User: The target is a DUF6950 domain-containing protein from Sphingomonadaceae.

Target sequence: MNLLERVERTQKSIDEFFGQPFKWGEADCGILAGRHLENMGFETRLAEARRYSTELGAKRAMTALGCASMEDFIDAYGFQRIPPAMALPGDIVGFPGGSDERPWTGLGVMIDAGEHLIGFANGEVMRGPARVCTVAWRVA

Starting antibody Fv, numbered sequentially along each chain: VH: QVQLVQSGAEVKKPGSSVKVSCKASGYTFNKYRISWVRQAPGQGLEWIGGIILLNDNINYNAKFQGRVTITVDKSTTTAYMELSSLRSEDTAVYFCARSDNETSPYGMDVWGQGTTVTVSS VL: DIQMTQSPSSLSASVGDRVTITCKASQKVFWMLAWYQQKPGKAPKFLIFAAADRASGVPDRFSGSGSGTDFTLTISSLQPEDFATYFCQQSRSNPLTFGQGTKLEIK

Predicted structure:
Amino acid sequence: MNLLERVERTQKSIDEFFGQPFKWGEADCGILAGRHLENMGFETRLAEARRYSTELGAKRAMTALGCASMEDFIDAYGFQRIPPAMALPGDIVGFPGGSDERPWTGLGVMIDAGEHLIGFANGEVMRGPARVCTVAWRVA
Amino acid sequence: QVQLVQSGAEVKKPGSSVKVSCKASGYTFNKYRISWVRQAPGQGLEWIGGIILLNDNINYNAKFQGRVTITVDKSTTTAYMELSSLRSEDTAVYFCARSDNETSPYGMDVWGQGTTVTVSS
Amino acid sequence: DIQMTQSPSSLSASVGDRVTITCKASQKVFWMLAWYQQKPGKAPKFLIFAAADRASGVPDRFSGSGSGTDFTLTISSLQPEDFATYFCQQSRSNPLTFGQGTKLEIK
């Protein structure tokens, strides 16, 4: 997949999620990542996982898929982990999220020339700086 | 040029309501957000609530829930904030401000000039 | 609600000085922090977003830093027009909340 095609498919994910409020099972960081992977041309287990409406339900869905973390969820597709500084538009990224008591990795999508990401923050999809990413996966 | 122009100053009695308007011009109204923020004399800034015009989602500060209503008229690109059951502590300058959905969704990059609301008996 | 606490409440400095203002959040806000400048009788002016990114038209002497709970606004060489009150604002969680402000007076 060339860079132009990566940008075009990434724009579909931006268009799909901008302005959409957070809702477990409909619009959360797992759903964002999964829909983005589908927009990039990958099959996902998203339909299997979307039958939850709470944080606890989301954890149960992850466990049912054999995943203990958001990192495990993306790793399960076999994508190569890369340094966040090397992420291209369309790559999946992870950034700090959750609460002080229950920290977890938020999932997002690298956009632009690797300067920004989109991900859920403050109950909605927001554009954030790439410098906050702690992990990335090459989607290819 | 990007502009938010608010309605004029108001003097109100306790128990009444005030409705402040905020006319937007110079940009694509539906691609942005509008927040309402107030500042009591000599005090800091307090967020009242806001609307995401892309999907009409409205969020209120719980402190004002039940007393505040935010509405928009997209045909005139005008936002409104109505505060009811006014009390003297509602005396403040009321600002509308916009945010870019893509750059900084809650960073308020353009502000109206402010509307002074005075509540006195 | 996330409380934002600025330090100092006021300060005086001379033209050309390096000035720092701090902002502390009661909970992690990560990168979701903005800074504003407000002059008397005026609306606030957008300075910094995402903790460190300058808004359009903001001079290079203004910089933001920090992450998590502790943030700093720096003016590297104070100019006469920088006399104002400065506010931080978090956007991690609704309601959006502002610091109490720091009044910067030019000697």
């Amino acid at each position: 997949m060339n860079l132009l095609e990566r940008v075009e498919r990434t724009q579909k994910s931006i268009d799909e999620f901008f302005g959409q409020p957070f809702k477990w099972g409909e619009a959360d960081c797992g759903i964002l990542a999964g829909r983005h992977l589908e927009n990039m041309g990958f099959e996902t287990r998203l339909a299997e996982a979307r039958r939850y409406s709470t944080e606890l339900g989301a954890k149960r869905a992850m466990t049912a898929l054999g995943c203990a973390s958001m990192e495990d969820f993306i790793d399960a597709y076999g994508f190569q982990r890369i340094p966040p500084a090397m992420a291209l538009p369309g790559d999946i990224v992870g950034f700090p999220g959750g609460s002080d008591e229950r920290p977890w990795t938020g999932l997002g999508v690298m956009i632009d020339a690797g300067e920004h990401l989109i991900g859920f923050a403050n109950g909605e999809v927001m554009r954030g700086p790439a410098r906050v990413c702690t992990v990335a996966w090459r989607v290819a | 040029q990007v502009q938010l122009v608010q309605s004029g100053a108001e003097v109100k009695k306790p128990g009444s309501s005030v409705k402040v308007s905020c006319k937007a011009s110079g940009y694509t109204f539906n691609k942005y957000r509008i927040s309402w923020v107030r500042q009591a004399p000599g005090q800091g800034l307090e967020w009242i609530g806001g609307i995401i015009l892309l999907n009409d989602n409205i969020n209120y500060n719980a402190k004002f829930q039940g007393r505040v209503t935010i509405t928009v008229d997209k045909s005139t690109t005008t936002a409104y904030m109505e505060l009811s059951s006014l009390r003297s502590e509602d005396t403040a300058v009321y600002f509308c401000a916009r945010s870019d959905n893509e750059t900084s969704p809650y960073g308020m990059d353009v502000w109206g000039q402010g509307t002074t609301v005075t509540v006195s008996s | 609600d996330i409380q934002m606490t600025q330090s100092p409440s006021s300060l005086s400095a001379s033209v050309g000085d390096r000035v720092t203002i701090t902002c502390k959040a009661s909970q992690k806000v990560f990168w979701m922090l903005a800074w504003y400048q407000q002059k008397p009788g005026k609306a606030p002016k957008f300075l910094i977003f995402a903790a460190a990114d300058r808004a359009s038209g903001v001079p290079d002497r203004f910089s933001g830093s920090g992450s998590g709970t502790d943030f700093t606004l720096t003016i590297s060489s104070l100019q006469p027009e920088d006399f104002a009150t400065y506010f931080c604002q978090q956007s991690r969680s609704n309601p959006l909340t502002f610091g109490q402000g720091t009044k910067l007076e030019i000697k």

Expert: All structures and binding outcomes here are predictions, with no experiment behind them.

User: The first step is light L96F, in CDR-L3, where Leu96 only grazes target Asn122. Is it likely to hurt the interaction?

Expert: Yes, it is predicted to hurt it badly. The variant cannot be placed reliably on the target, so its contacts are unknown. The rigid ring may be too bulky here.

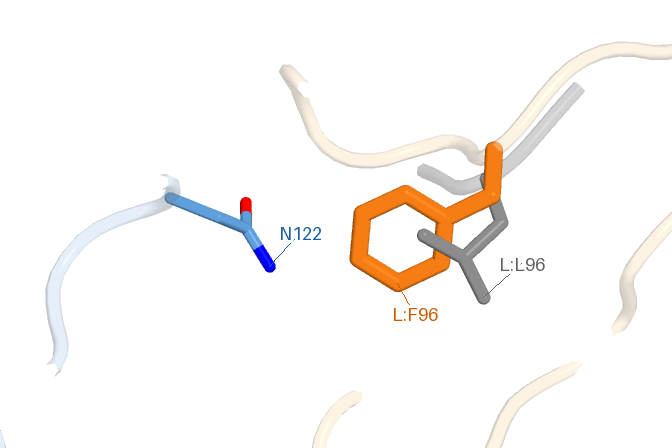
Light L96F beside target Asn122, with the old side chain gray, the new one orange and the target blue. In every panel, a dashed line is a polar contact in that particular model; some don't hold up in repeat predictions, and the text doesn't count them.

User: Heavy Pro105, in CDR-H3, rests against target Met126. Does P105T improve binding?

Expert: No, predicted binding is worse than for the starting design, which remains the baseline. No dependable pose emerges. Proline restricts the backbone, so threonine may loosen the loop.

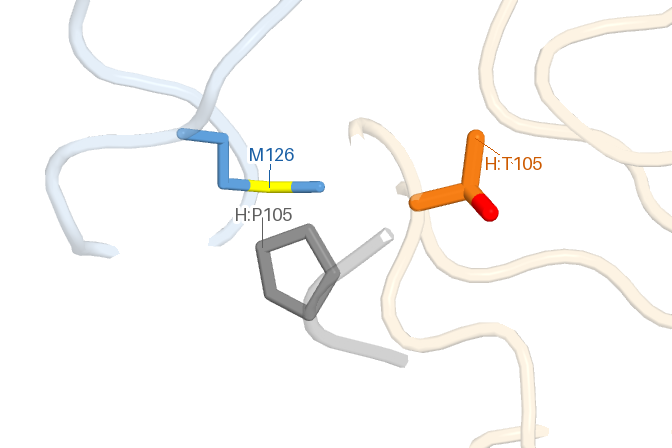
Heavy P105T near target Met126, with the variant laid onto the earlier design's pose.

User: Back at light Leu96, on the edge of target Asn122, characterise the binding outcome of L96S.

Expert: Impaired binding is predicted, with an uncertain pose. Since both a larger aromatic and a small polar residue do worse, leucine may supply the hydrophobic bulk that supports this loop. Its slight target contact explains little.

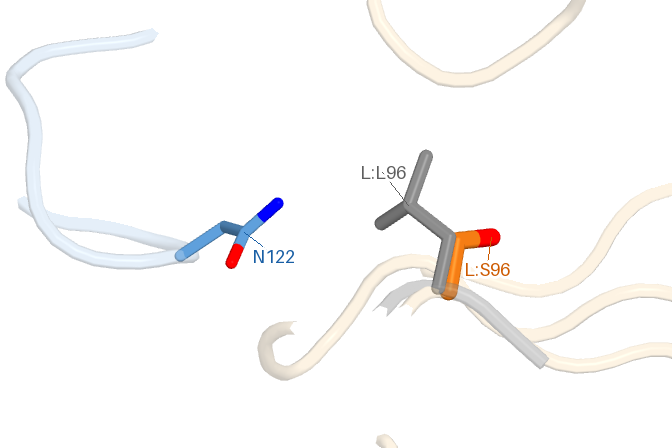
Light L96S beside target Asn122.

User: Light Trp31, in CDR-L1, lies against target Phe95, Ala121, Gly128, Pro129 and Val132. Is W31F likely to weaken the interaction?

Expert: Yes, a large loss is predicted, and the binding geometry is unresolved. Phenylalanine is still aromatic, but its single ring probably cannot cover this broad nonpolar patch as tryptophan does.

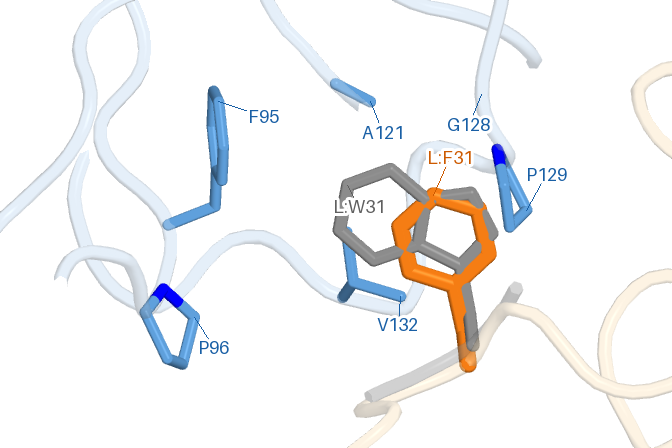
Light W31F among target Phe95, Pro96, Ala121, Gly128, Pro129 and Val132.

User: Heavy Tyr106, in CDR-H3, contacts target Asn122, Glu124 and Met126, and hydrogen-bonds to Glu124. Does Y106W improve binding?

Expert: No, it makes computed binding worse and leaves no trustworthy pose. Tryptophan lacks the hydroxyl and has a wider ring system, so it may disturb both polar bonding and fit.

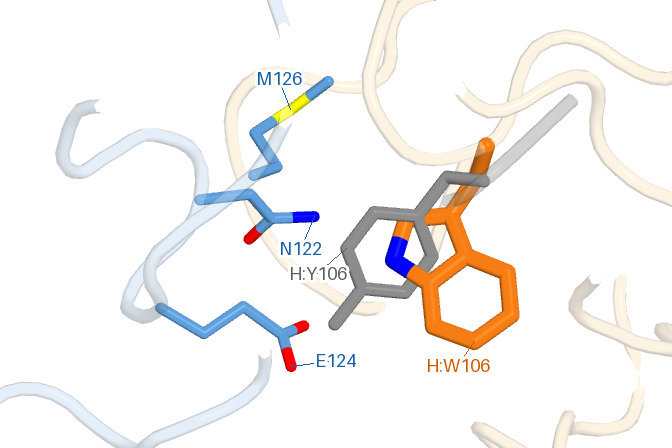
Heavy Y106W with target Asn122, Glu124 and Met126.

User: Light Ser91, in CDR-L3, hydrogen-bonds through its backbone to target Asn122. Characterise the outcome of S91G.

Expert: Weaker binding is expected, and the complex is too uncertain to inspect. Glycine could make the same backbone bond, but its flexibility may leave the loop less ready to do so.

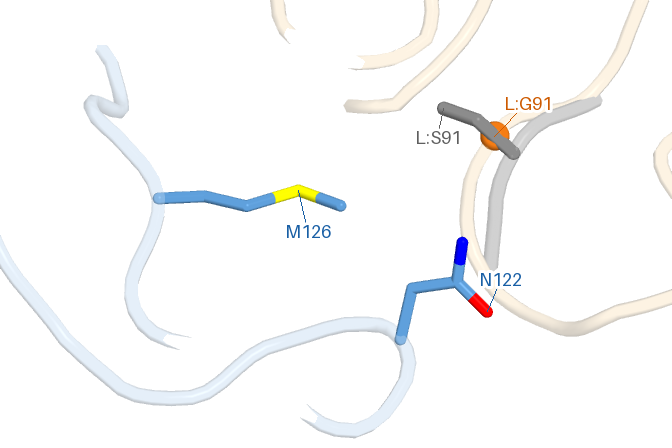
Light S91G with target Asn122 and Met126.

User: Heavy Glu102, in CDR-H3, leans on target Phe18. Is E102Q likely to hurt the interaction?

Expert: Yes, the prediction is that it does. Glutamine keeps roughly the same shape while removing the charge, but without a reliable pose the contacts offer no explanation.

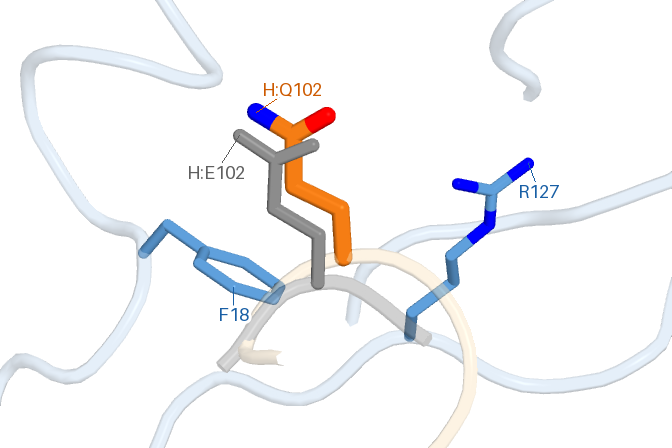
Heavy E102Q near target Phe18 and Arg127.

User: Light Ser93, in CDR-L3, just brushes target Asn122. Does S93L improve binding?

Expert: No, modelled binding is worse, with no settled placement on the target. A bulky hydrophobic residue may disturb the loop that light Ser91 and Asn94 use to reach Asn122. The baseline is still the starting design.

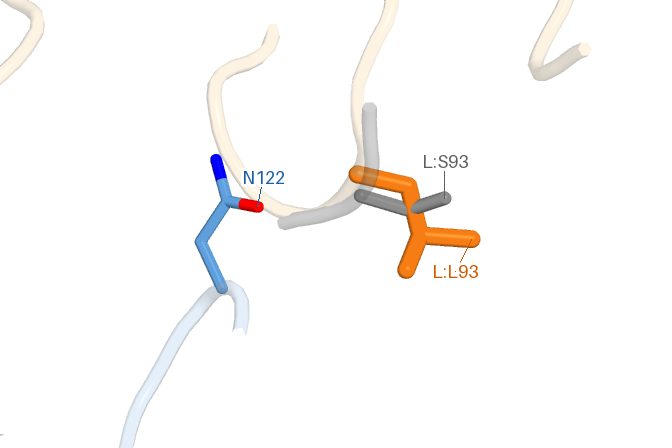
Light S93L beside target Asn122.

User: Heavy Ile52, in CDR-H2, makes marginal contact with target Glu124. Characterise the outcome of I52L.

Expert: Improved binding is predicted, and this replacement joins the baseline. Leu52 sits against target Gly19. The two side chains are equal in size but branch at different points, so the gain probably comes from shape.

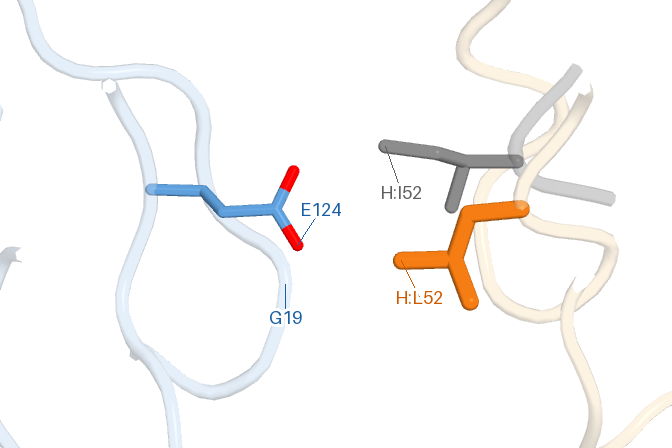
Heavy I52L with target Gly19 and Glu124.

User: Light Arg92, in CDR-L3, hydrogen-bonds to the backbone of target Gly98. On this baseline, is R92N likely to hurt?

Expert: No, the predicted interaction stays about the same, and the baseline keeps arginine. Asn92 only skims target Asn122. The Gly98 bond disappears, as does one from the backbone of light Asn94 to Asn122, suggesting that neither is essential.

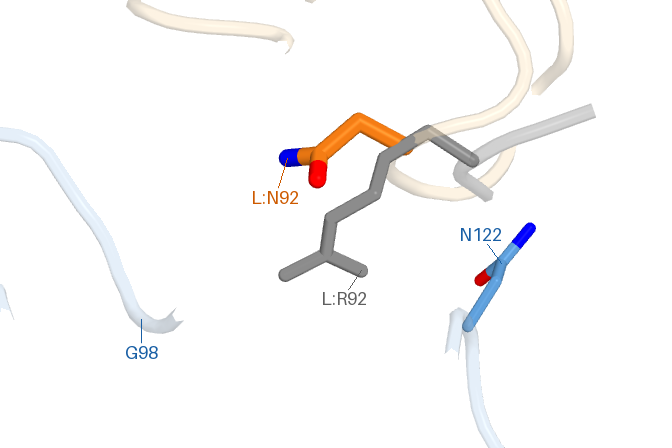
Light R92N with target Gly98 and Asn122.

User: Heavy Asn55, in CDR-H2, hydrogen-bonds to the backbone of target Gly19. Does N55Y improve binding?

Expert: No, it makes predicted binding worse. Tyr55 lies along target Gly19, Gln20 and Pro21 without that bond, and the light Asn94 backbone bond to target Asn122 is also lost. The broader packing apparently does not make up for a well-placed polar contact.

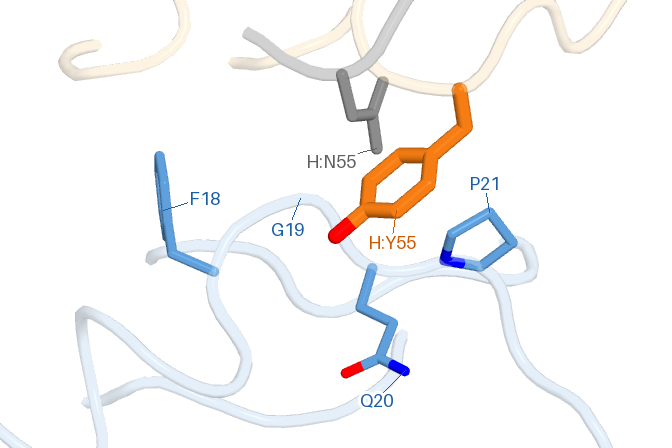
Heavy N55Y with target Phe18, Gly19, Gln20 and Pro21.

User: Starting again from heavy Asn55 and its bond to target Gly19, characterise the outcome of N55D.

Expert: Severely impaired binding is predicted, with no credible pose. Aspartate is similar in size, but its charged side chain cannot donate a hydrogen bond to a backbone carbonyl. Together with the tyrosine result, this suggests a need for a compact, neutral donor.

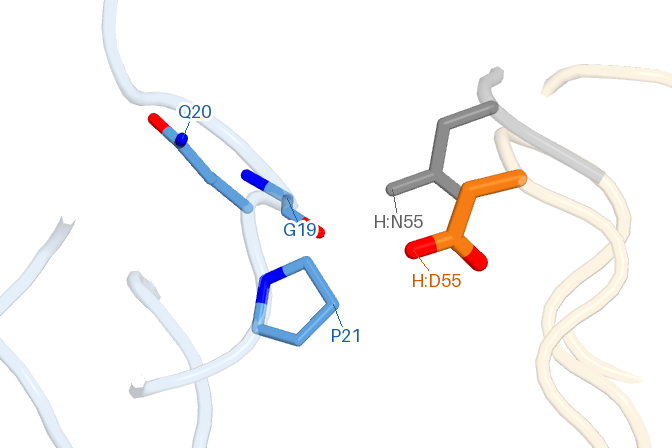
Heavy N55D near target Gly19, Gln20 and Pro21.

User: Heavy Arg33, in CDR-H1, forms a salt bridge with target Glu124. Is R33K likely to hurt the interaction?

Expert: Yes, it is expected to weaken it. Lys33 still forms the salt bridge, so charge alone does not explain the difference. Arginine's longer reach and flat guanidinium group may meet the carboxylate with better geometry.

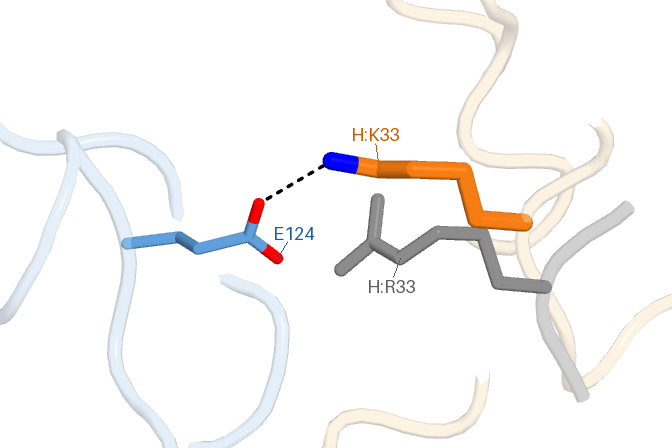
Heavy R33K beside target Glu124.

User: Heavy Leu52 currently rests on target Gly19. Does L52Y improve binding?

Expert: Yes, predicted binding improves, and Tyr52 enters the baseline. Its ring lies against target Glu124. In CDR-H3, heavy Asn101 gains hydrogen bonds to the backbones of target Val125 and Arg127. Meanwhile, heavy Pro105 loses its packing with target Met126, and target Asn122 loses both heavy Tyr106's packing and light Asn94's backbone bond. The benefit may therefore be indirect, with CDR-H3 settling differently along the target strand.

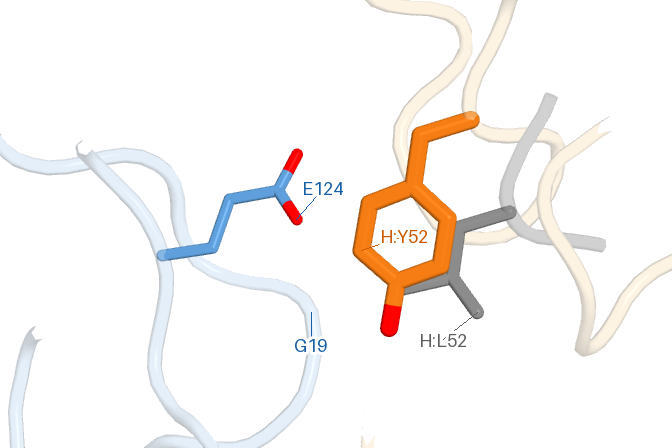
Heavy L52Y with target Gly19 and Glu124.

User: Heavy Glu102 now touches target Phe18 and hydrogen-bonds through its backbone to target Arg127. Characterise the outcome of E102M.

Expert: Stronger binding is predicted, and the replacement is carried forward. Met102 keeps both contacts and also nestles against Arg127. Heavy Leu54 gains contact with target Phe18, and heavy Tyr106 bonds to the Arg127 backbone. Since glutamine does worse, albeit on an earlier baseline, the likely advantage is methionine's flexible, nonpolar chain rather than simple removal of charge.

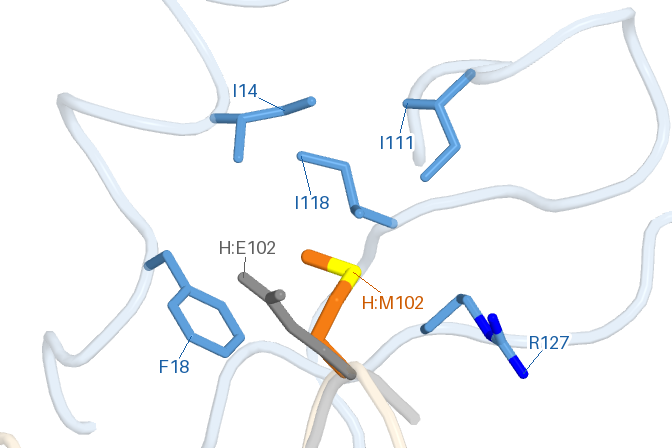
Heavy E102M among target Ile14, Phe18, Ile111, Ile118 and Arg127.

User: Light Arg92 still bonds to the backbone of target Gly98. Is R92H likely to hurt the interaction?

Expert: No, computed binding is about the same, so this step leaves the baseline unchanged. His92 gives up the bond and scarcely reaches target Asn122. As with asparagine, the position appears tolerant.

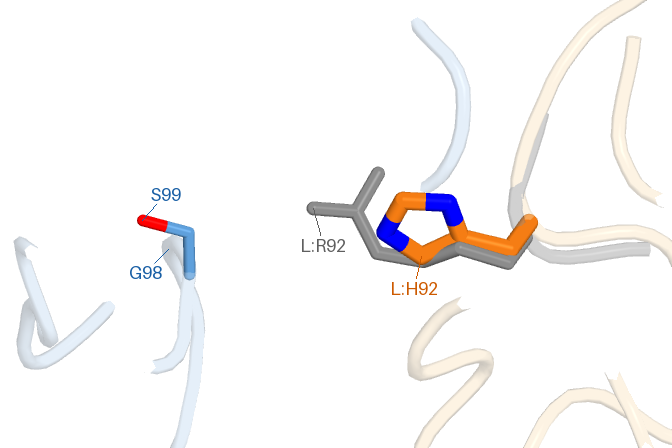
Light R92H near target Gly98 and Ser99.

User: Which design ranks highest overall?

Expert: The one with heavy I52Y + E102M relative to the start. Its predicted binding is far better than the starting design's, and its interface is modelled with confidence.

Its sequence: VH: QVQLVQSGAEVKKPGSSVKVSCKASGYTFNKYRISWVRQAPGQGLEWIGGIYLLNDNINYNAKFQGRVTITVDKSTTTAYMELSSLRSEDTAVYFCARSDNMTSPYGMDVWGQGTTVTVSS VL: DIQMTQSPSSLSASVGDRVTITCKASQKVFWMLAWYQQKPGKAPKFLIFAAADRASGVPDRFSGSGSGTDFTLTISSLQPEDFATYFCQQSRSNPLTFGQGTKLEIK

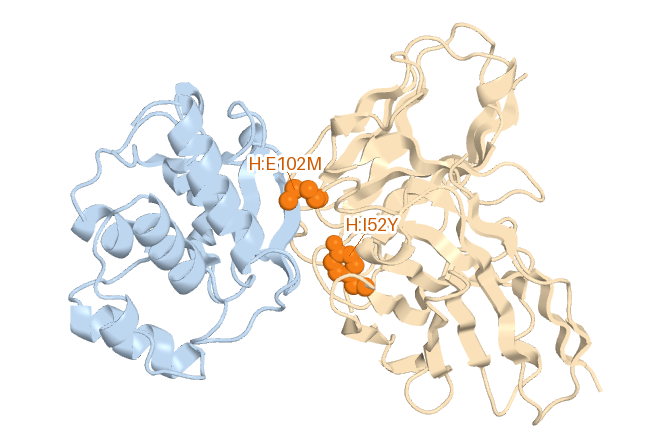
The whole final complex, with the target pale blue, the binder pale orange and the heavy I52Y + E102M side chains as orange spheres.

User: What does this target want from a binder?

Expert: The predictions favor a heavy chain that engages the target strand from Glu124 to Arg127. Heavy Arg33 supplies the salt bridge, while heavy Asn101 and Tyr106 bond to the strand's backbone and cover target Met126. At heavy 52, tyrosine ranks above leucine, and leucine above isoleucine, although Tyr52 is not among the final design's main contacts. Target Phe18 suits nonpolar partners, heavy Met102 and Leu54, and target Gly19 suits the small amide of heavy Asn55.

On the light chain, they favor the large ring of Trp31 against target Phe95, Pro129 and Val132, with light Ser91 and Asn94 bonding to target Asn122. Light Phe30, Met32 and Ala50 add packing, and light Asp53 pairs with target Arg131, though no step tests those residues. Light 92 accepts arginine, asparagine or histidine.

The predictions argue most strongly against phenylalanine at light 31 or 96 and aspartate at heavy 55. They also favor keeping the residues that may shape the loops: heavy Pro105 and light Ser91, Ser93 and Leu96. Chemical similarity is no guarantee here, since heavy R33K, E102Q and Y106W each weaken predicted binding.